# Fitting a helical minibinder to a basic surface of a MaoC family dehydratase

A surface rich in lysine and arginine poses a double problem for a binder. These side chains end in positive charges that are well solvated by water, but their stems are flexible hydrocarbon, so a partner must accommodate both charge and shape. The site considered here, on a bacterial MaoC family dehydratase, mixed such residues with tyrosines across several strands and loops.

All structures and outcomes below were computed, and none was measured.

Target sequence: MKSKKTFGVNLDKIQIGMQESYSCIITEEQVVKFAELSGDKNPIHLDEQYASKSRYKKRLAHGLFCASFFSAMFGTKLPGEGCVYANQKLYFKRPIYIGDMVEASIEVLKIDYAKKKVIFKTICRVKNKIAIDGEAEIFIP

Starting binder sequence: GLEEKFTKLEKAFDALVQKAEDSGQPYDQEEAEKIMDKAETEFQEAQGKEGPEAMTPELQARGDALFVARTKFEEEQDKKIAALKAAQ

In silico complex, binder last:
């Protein structure tokens, strides 16, 4: 049982190779809500007939919605409360469809103690294939 | 340029298909990701630097064709993998 920290995460307890994951089935409701929240109402996400005419043939989840799962893990699991998202590079390798099971994972690649930054590998997989690849820099004040 | 990076991506896919055919076994998903990853990342970085105008109609058509071919190939390989696991 991990104790909670009320004053933020301790950088000294973070080690290269530490990982966390989060799995979620992407629902139509989530995609509609993300479109409303973000303003990204591209019909490729919202209109099934429009999407059916594309090479994808079905509505796509927003890549950034799925990438947001990295932020959830950073802020609640690893490093945990109080960390701040400083940088993110993303490569969208494959479409993610409404109904897909997304497995998002983060892994500590590098720790910069002087700058209080942790570099994470960030990946979303669907059916064990990489859909989103990238890296994040997380600042620990 | 961007077309050269895309040609490398097409060739990486062709090599993946050839390797699967030569082996007579279903592909290894981790190896397939490795084969495709470098060329795909290089193309995406070039695309980002050159902007959306660099995606000519011809290159877009090649992109659509590659997407369809890659999707079909991966589905076929996944079926072969599933069939082997069911036979064990």
């Amino acid at each position: 049982m991990k104790s909670k920290k009320t004053f933020g995460v301790n950088l000294d307890k973070i080690q290269i190779g530490m990982q966390e994951s989060y799995s979620c089935i992407i629902t139509e409701e989530q995609v509609v809500k993300f479109a409303e929240l973000s303003g990204d109402k591209n019909p490729i996400h919202l209109d099934e007939q429009y999407a059916s005419k594309s090479r994808y043939k079905k509505r796509l989840a927003h890549g950034l919605f799925c990438a947001s799962f990295f932020s959830a893990m950073f802020g609640t699991k690893l490093p945990g409360e109080g960390c701040v998202y400083a940088n993110q590079k993303l490569y969208f390798k494959r479409p993610i469809y409404i109904g897909d099971m997304v497995e998002a994972s983060i892994e500590v690649l590098k720790i910069d103690y002087a700058k209080k930054k942790v570099i994470f590998k960030t990946i979303c997989r669907v059916k064990n294939k990489i859909a989103i690849d990238g890296e994040a820099e997380i600042f620990i004040p | 340029g961007l077309e050269e990076k895309f040609t490398k991506l097409e060739k990486a896919f062709d090599a993946l298909v050839q390797k699967a055919e030569d082996s007579g076994q279903p592909y290894d998903q981790e190896e397939a990701e490795k084969i495709m990853d470098k060329a795909e990342t290089e193309f995406q970085e070039a695309q980002g630097k050159e902007g959306p105008e660099a995606m000519t109609p011809e290159l877009q058509a090649r992109g659509d064709a590659l997407f369809v071919a890659r999707t079909k190939f991966e589905e076929e390989q996944d079926k072969k993998i599933a069939a082997l696991k069911a036979a064990q």

The 88-residue binder met the site with two helices. Helix 2 lay against target Y91, F92, K93 and R94, while helix 3 reached target R55, Y56, R94, P95 and K129. Each variant was made from the best design so far, and every change refers to a binder residue.

## 1. E33K/F67M

Binder E33, on helix 2, formed a salt bridge with target R94, and F67, on helix 3, rested against target R55, Y56 and P95. The predicted effect of E33K/F67M on binding was strongly detrimental. The variant could not be placed reliably on the target. Lysine may have been repelled by R94, and methionine lacked the flat face of phenylalanine.

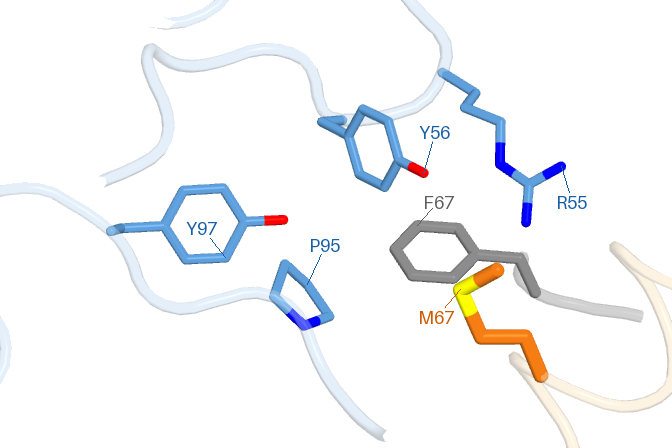
F67M is shown with the old side chain in gray, the new one in orange, and target R55, Y56, P95 and Y97 in blue. The close-ups each come from a single predicted structure, whose polar contacts are dashed; only those that persist from model to model count as bonds in the text.

## 2. F67M/D78L

This variant again replaced the ring beside target R55, Y56 and P95, and also removed the helix 3 aspartate paired with target K129. Under F67M/D78L, predicted affinity moved sharply downward. No dependable complex emerged. The repeated change cast suspicion on F67M, although it was never tested alone.

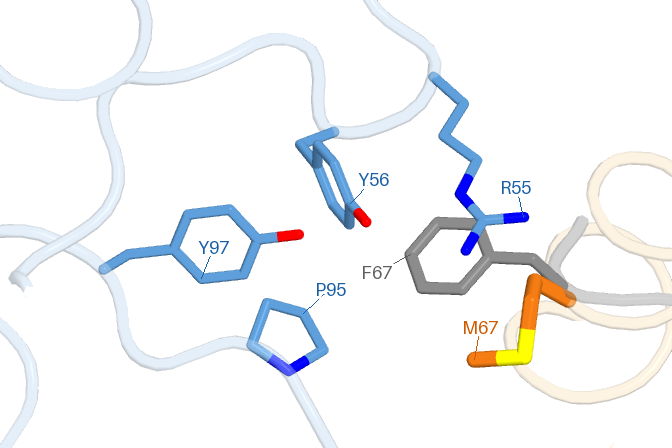
F67M is overlaid on the earlier pose, beside target R55, Y56, P95 and Y97.

## 3. E33G/R70N

Both binder residues lay near target R94, E33 as a salt-bridge partner and R70, on helix 3, as a like charge. Following E33G/R70N, the modelled complex was less stable. Neither new residue kept a steady contact. Binder Q29 gained contacts with target I130, but E40 and T41 lost some with target K93. Any relief of repulsion apparently failed to offset the lost salt bridge or glycine's tendency to loosen a helix.

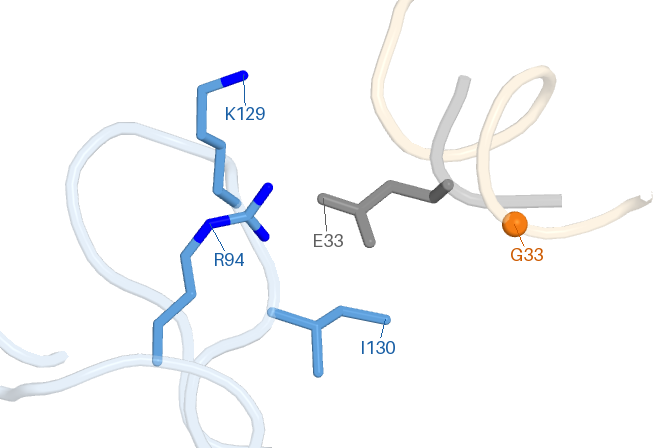
E33G is shown with target R94, K129 and I130.

## 4. D37E/F67W

Binder D37, on helix 2, paired with target K93 while lying near the acidic target D133, and F67 covered target R55, Y56 and P95. For the D37E/F67W variant, predicted affinity fell steeply relative to the best design so far. Its position on the target was uncertain. Both changes preserved chemical class while adding size, which suggested a steric limit.

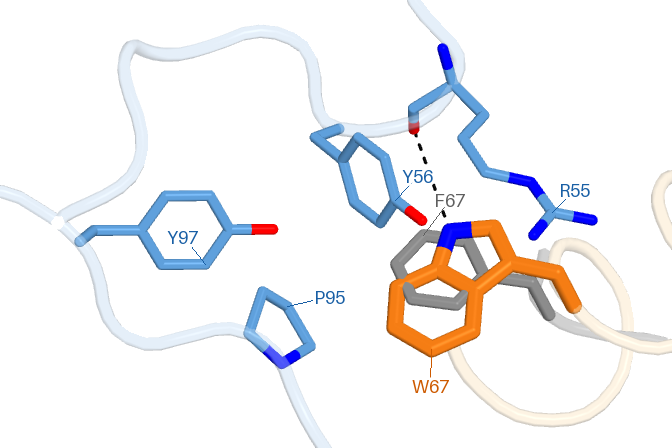
F67W is shown with target R55, Y56, P95 and Y97.

## 5. E40A/T41I

On helix 2, E40 lay along target K93 and paired with its charge, while T41 touched target Y91 and hydrogen-bonded to K93. The computed effect of E40A/T41I on binding was detrimental. I41 still touched Y91, but A40 made no lasting contact. Binder Q44 also lost its hydrogen bond to K93, although E33 gained a salt bridge to that lysine. The probable cost was a thinner set of contacts around K93.

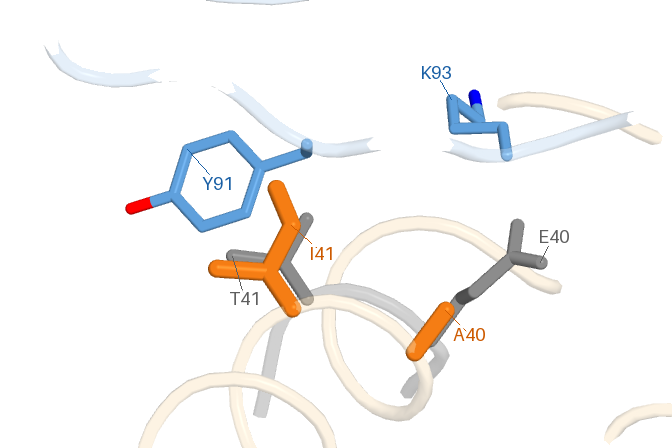
E40A and T41I are shown with target Y91 and K93.

## 6. E33M/Q44R

Binder E33 paired with target R94. Q44, farther along helix 2, leaned on target Y91 and hydrogen-bonded to target K93 and the backbone of target F92. Under E33M/Q44R, expected affinity moved far downward. No arrangement of the chains was trustworthy. Removing an acid while adding a base was probably a poor match for this positive surface.

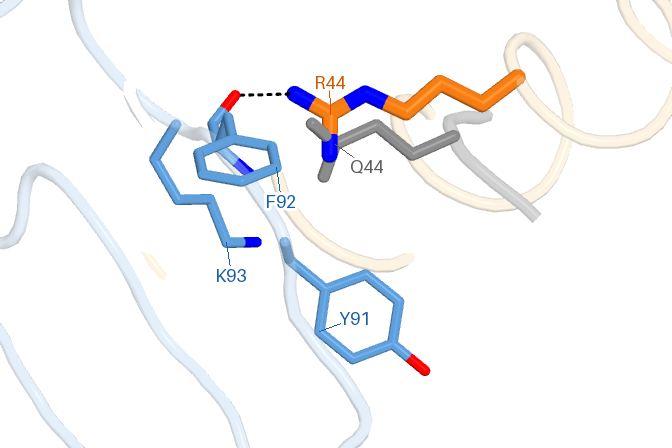
Q44R is shown with target Y91, F92 and K93.

## 7. Y27W/Q44Y

Binder Y27, in a loop, only grazed target K129, whereas Q44 engaged target Y91, F92 and K93. Following Y27W/Q44Y, the complex was predicted to be less stable. W27 had no persistent contact, and Y44 retained the packing against Y91 without the hydrogen bonds. This suggested that the glutamine amide supplied something a ring could not.

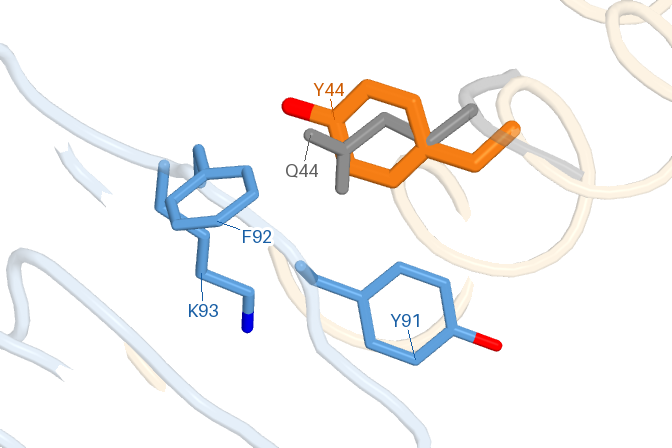
Q44Y is shown with target Y91, F92 and K93.

## 8. Q44S/D64E

These changes shortened the glutamine that reached target Y91, F92 and K93, and lengthened the helix 3 aspartate paired with target R55. For Q44S/D64E, computed affinity fell far below that of the best design so far, still the starting sequence. The binder found no well-defined position. Serine may have been too short to reproduce the hydrogen bonds, though D64E could also have contributed.

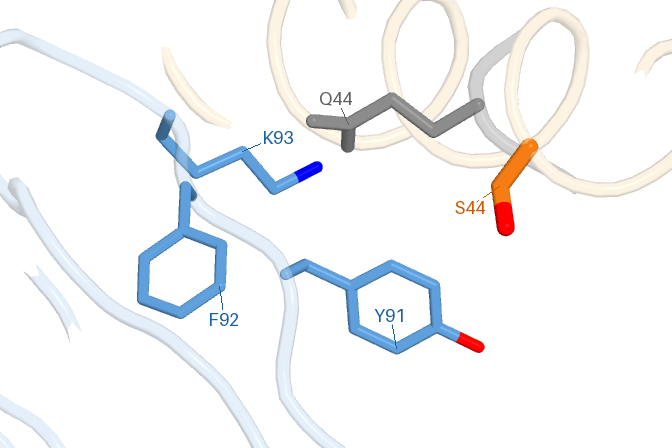
Q44S is overlaid on the earlier pose, beside target Y91, F92 and K93.

## 9. E33D/D37T

On successive turns of helix 2, E33 paired with target R94, and D37 paired with target K93 close to target D133. The predicted effect of E33D/D37T on binding was favorable, and both changes were carried forward.

D33 kept the R94 salt bridge, settled against target K129 and I130, and hydrogen-bonded to the I130 backbone. T37 used its own backbone to bond to K93, while binder D64 lost its packing against target R55. The shorter acid probably fitted more closely, and neutral threonine may have relieved repulsion from D133. Their contributions could not be separated.

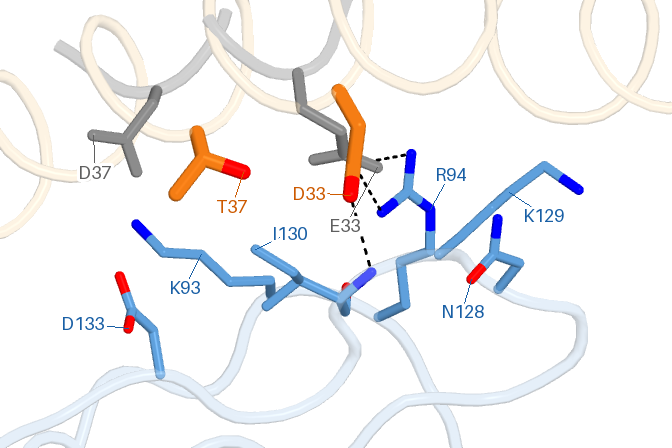
E33D and D37T are shown with target K93, R94, K129, I130 and D133.

## 10. T41I/F67K

In the updated binder, T41 still touched target Y91 and bonded to target K93, and F67 lay against target R55, Y56 and P95. Under T41I/F67K, modelled affinity moved sharply downward. No reliable interface remained to inspect. Isoleucine lacked the hydroxyl of threonine, and lysine presumably brought an unwelcome charge toward R55.

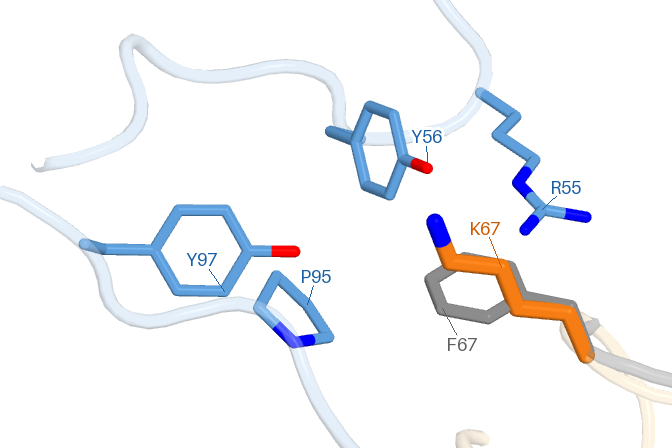
F67K is overlaid on the earlier pose, beside target R55, Y56, P95 and Y97.

## 11. E45R/R70H

Binder E45, on helix 2, touched and hydrogen-bonded to target Y91, while R70 sat near target R94. Following E45R/R70H, the predicted complex was much less stable. The binder shifted, leaving R45 without a steady partner and H70 just brushing R94. Binder D33 lost its hold on target I130, and Q29 its bond to the backbone of target N128. Charge reversal at position 45 may have dislodged helix 2.

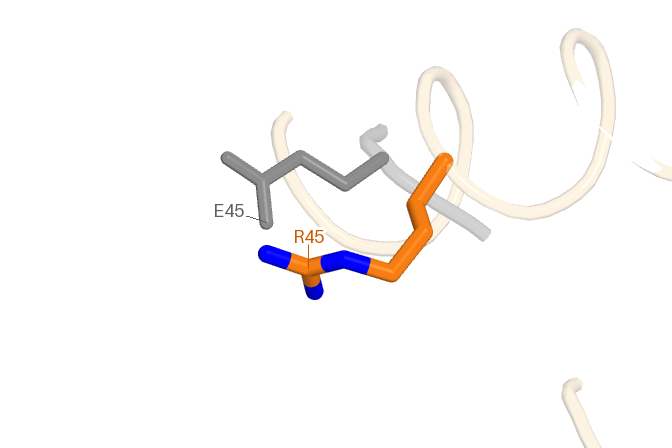
E45R is shown with the old binder laid onto the new pose and no target residue near enough to draw.

## 12. G63N/F67I

On helix 3, G63 made glancing contact with target R55, one turn from where F67 met target R55, Y56 and P95. For G63N/F67I, predicted affinity fell greatly relative to the best design so far. The binding geometry was unresolved. Asparagine may have crowded R55, or branched isoleucine may have fitted the ring's place poorly.

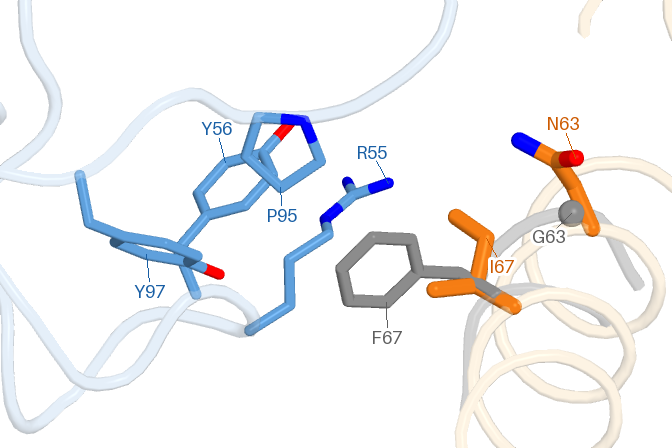
G63N and F67I are shown with target R55, Y56, P95 and Y97.

## 13. F67Y/D78N

This variant added a hydroxyl to the ring facing target R55, Y56 and P95, and neutralized the aspartate paired with target K129. The expected effect of F67Y/D78N on binding was severely detrimental. No convincing complex was obtained. Either the hydroxyl was hard to accommodate, it seemed, or the lost charge mattered, or both.

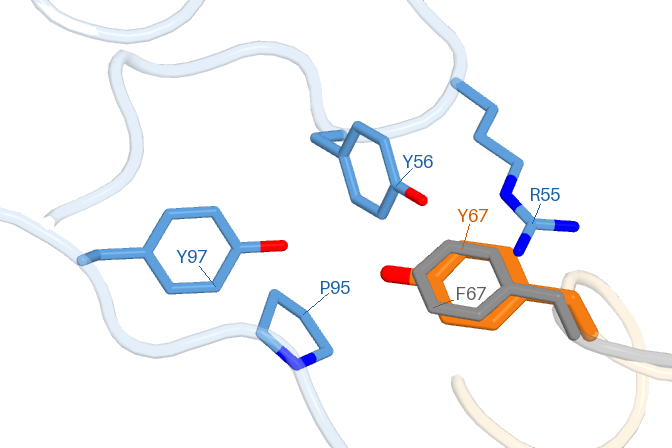
F67Y is overlaid on the earlier pose, beside target R55, Y56, P95 and Y97.

## 14. D33W/E40K

Binder D33 engaged target R94, K129 and I130, and E40 rested along target K93. Under D33W/E40K, computed affinity moved steeply downward. The binder's placement became unreliable. Tryptophan could not supply the salt bridge and was probably too bulky, while lysine may have been repelled by K93.

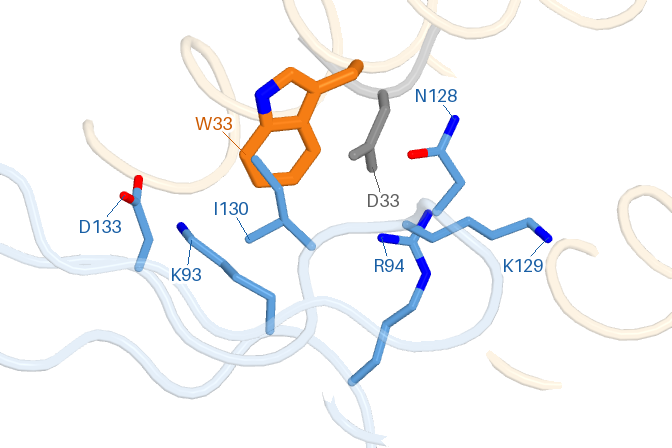
D33W is overlaid on the earlier pose, beside target K93, R94, K129 and I130.

## 15. E40M/E45D

Binder E40 lay against target K93, and E45 touched and hydrogen-bonded to target Y91. Following E40M/E45D, the modelled complex was more stable, and this variant became the best design so far.

M40 maintained the packing against K93, which T37 now joined. D45 preserved the Y91 contacts and added a salt bridge to target K89. Elsewhere, Q29 lost its bond to target N128, D33 its packing against target I130, and E74 its packing against target K129. The gain may have come from the new ion pair, from methionine suiting the lysine's hydrocarbon stem, or from both.

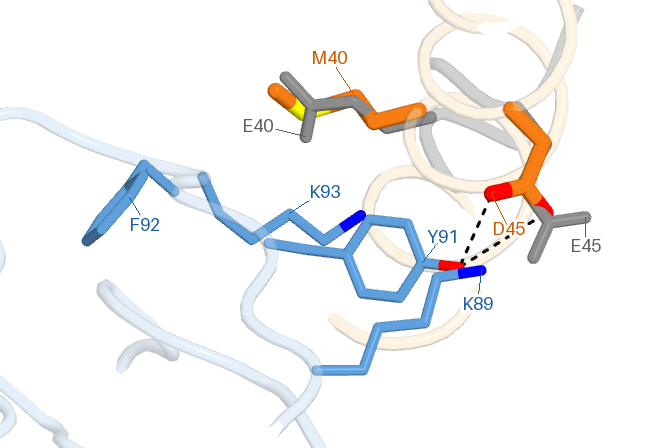
E40M and E45D are shown with target K89, Y91, F92 and K93.

## 16. T41A/D64R

Binder T41 contacted target Y91 and K93, and D64 formed a salt bridge with target R55. For T41A/D64R, expected affinity fell far below that of the best design so far. The model offered no credible placement. Arginine likely turned attraction to R55 into repulsion, and alanine could not replace threonine's hydrogen bond.

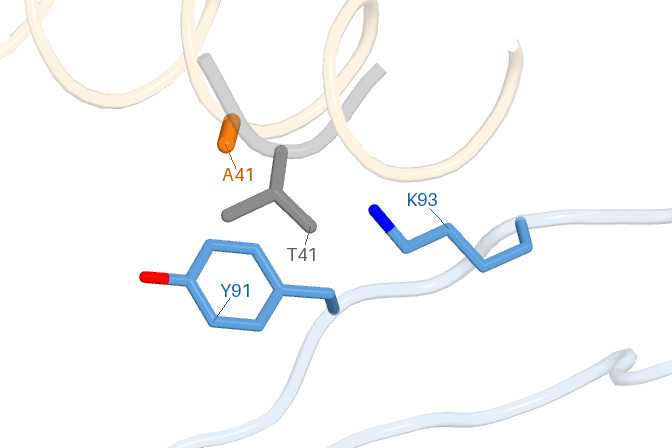
T41A is overlaid on the earlier pose, beside target Y91 and K93.

## 17. D45I/E74D

Binder D45 held target K89 and Y91, while E74, on helix 3, bridged target R94 and K129. The predicted effect of D45I/E74D on binding was strongly detrimental. The chains adopted no dependable arrangement. Isoleucine could make neither polar contact of D45, and the shorter acid at position 74 may have lacked the necessary reach.

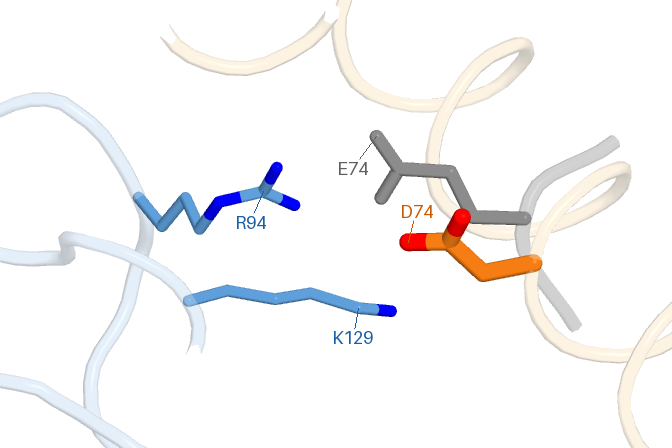
E74D is overlaid on the earlier pose, beside target R94 and K129.

## 18. Q29R/D78P

Both binder residues met target K129, Q29 by packing from helix 2 and D78 through a salt bridge from helix 3. Under Q29R/D78P, modelled affinity moved far downward. New contacts could not be assigned with confidence. Arginine may have repelled K129, and proline both removed an acid and probably distorted its helix.

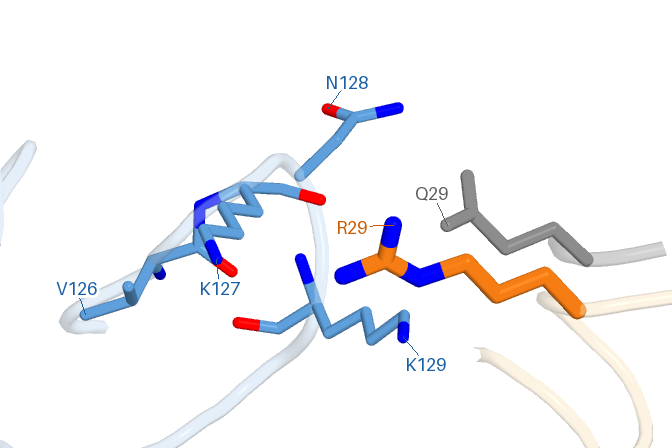
Q29R is overlaid on the earlier pose, beside target V126, K127, N128 and K129.

## The resulting design

The best design overall was variant 15, which carried E33D/D37T/E40M/E45D. It was predicted to bind far better than the starting design, and its interface was modelled with confidence.

Final binder sequence: GLEEKFTKLEKAFDALVQKAEDSGQPYDQEEADKIMTKAMTEFQDAQGKEGPEAMTPELQARGDALFVARTKFEEEQDKKIAALKAAQ

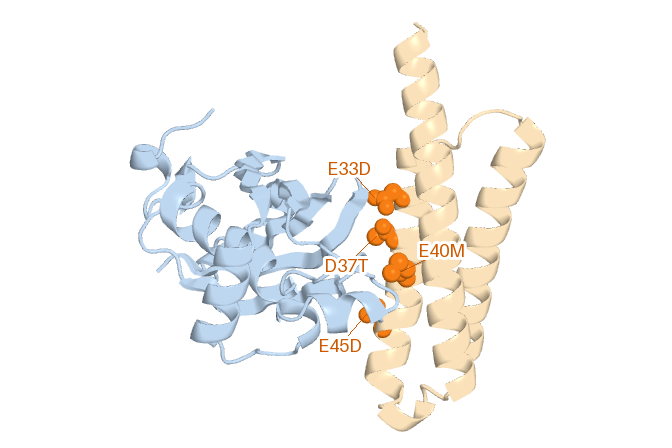
The final complex is shown with the target in pale blue, the binder in pale orange, and side chains that differ from the start as orange spheres.

## What this target wants from a binder

Because changes came in pairs, preferences at single positions remained inferences. On helix 2, the predictions favored short acids at positions 33 and 45, the first facing target R94 and the I130 backbone, the second facing target K89 and Y91. Between them, they favored neutral side chains around target K93: threonine at 37, methionine at 40, and hydrogen-bonding threonine and glutamine at 41 and 44.

On helix 3, they favored keeping phenylalanine at 67 against target R55, Y56 and P95, since every variant that replaced it fared far worse, even with another aromatic ring. The favored design also retained G63 and D64 beside target R55, E74 between target R94 and K129, and D78 opposite K129.

The predictions argued against adding positive charge, removing the acids at 33, 45, 64 or 78, and giving up the hydrogen bonds at 41 and 44. They favored well-placed acids over simply more of them, with close, uncharged packing in between.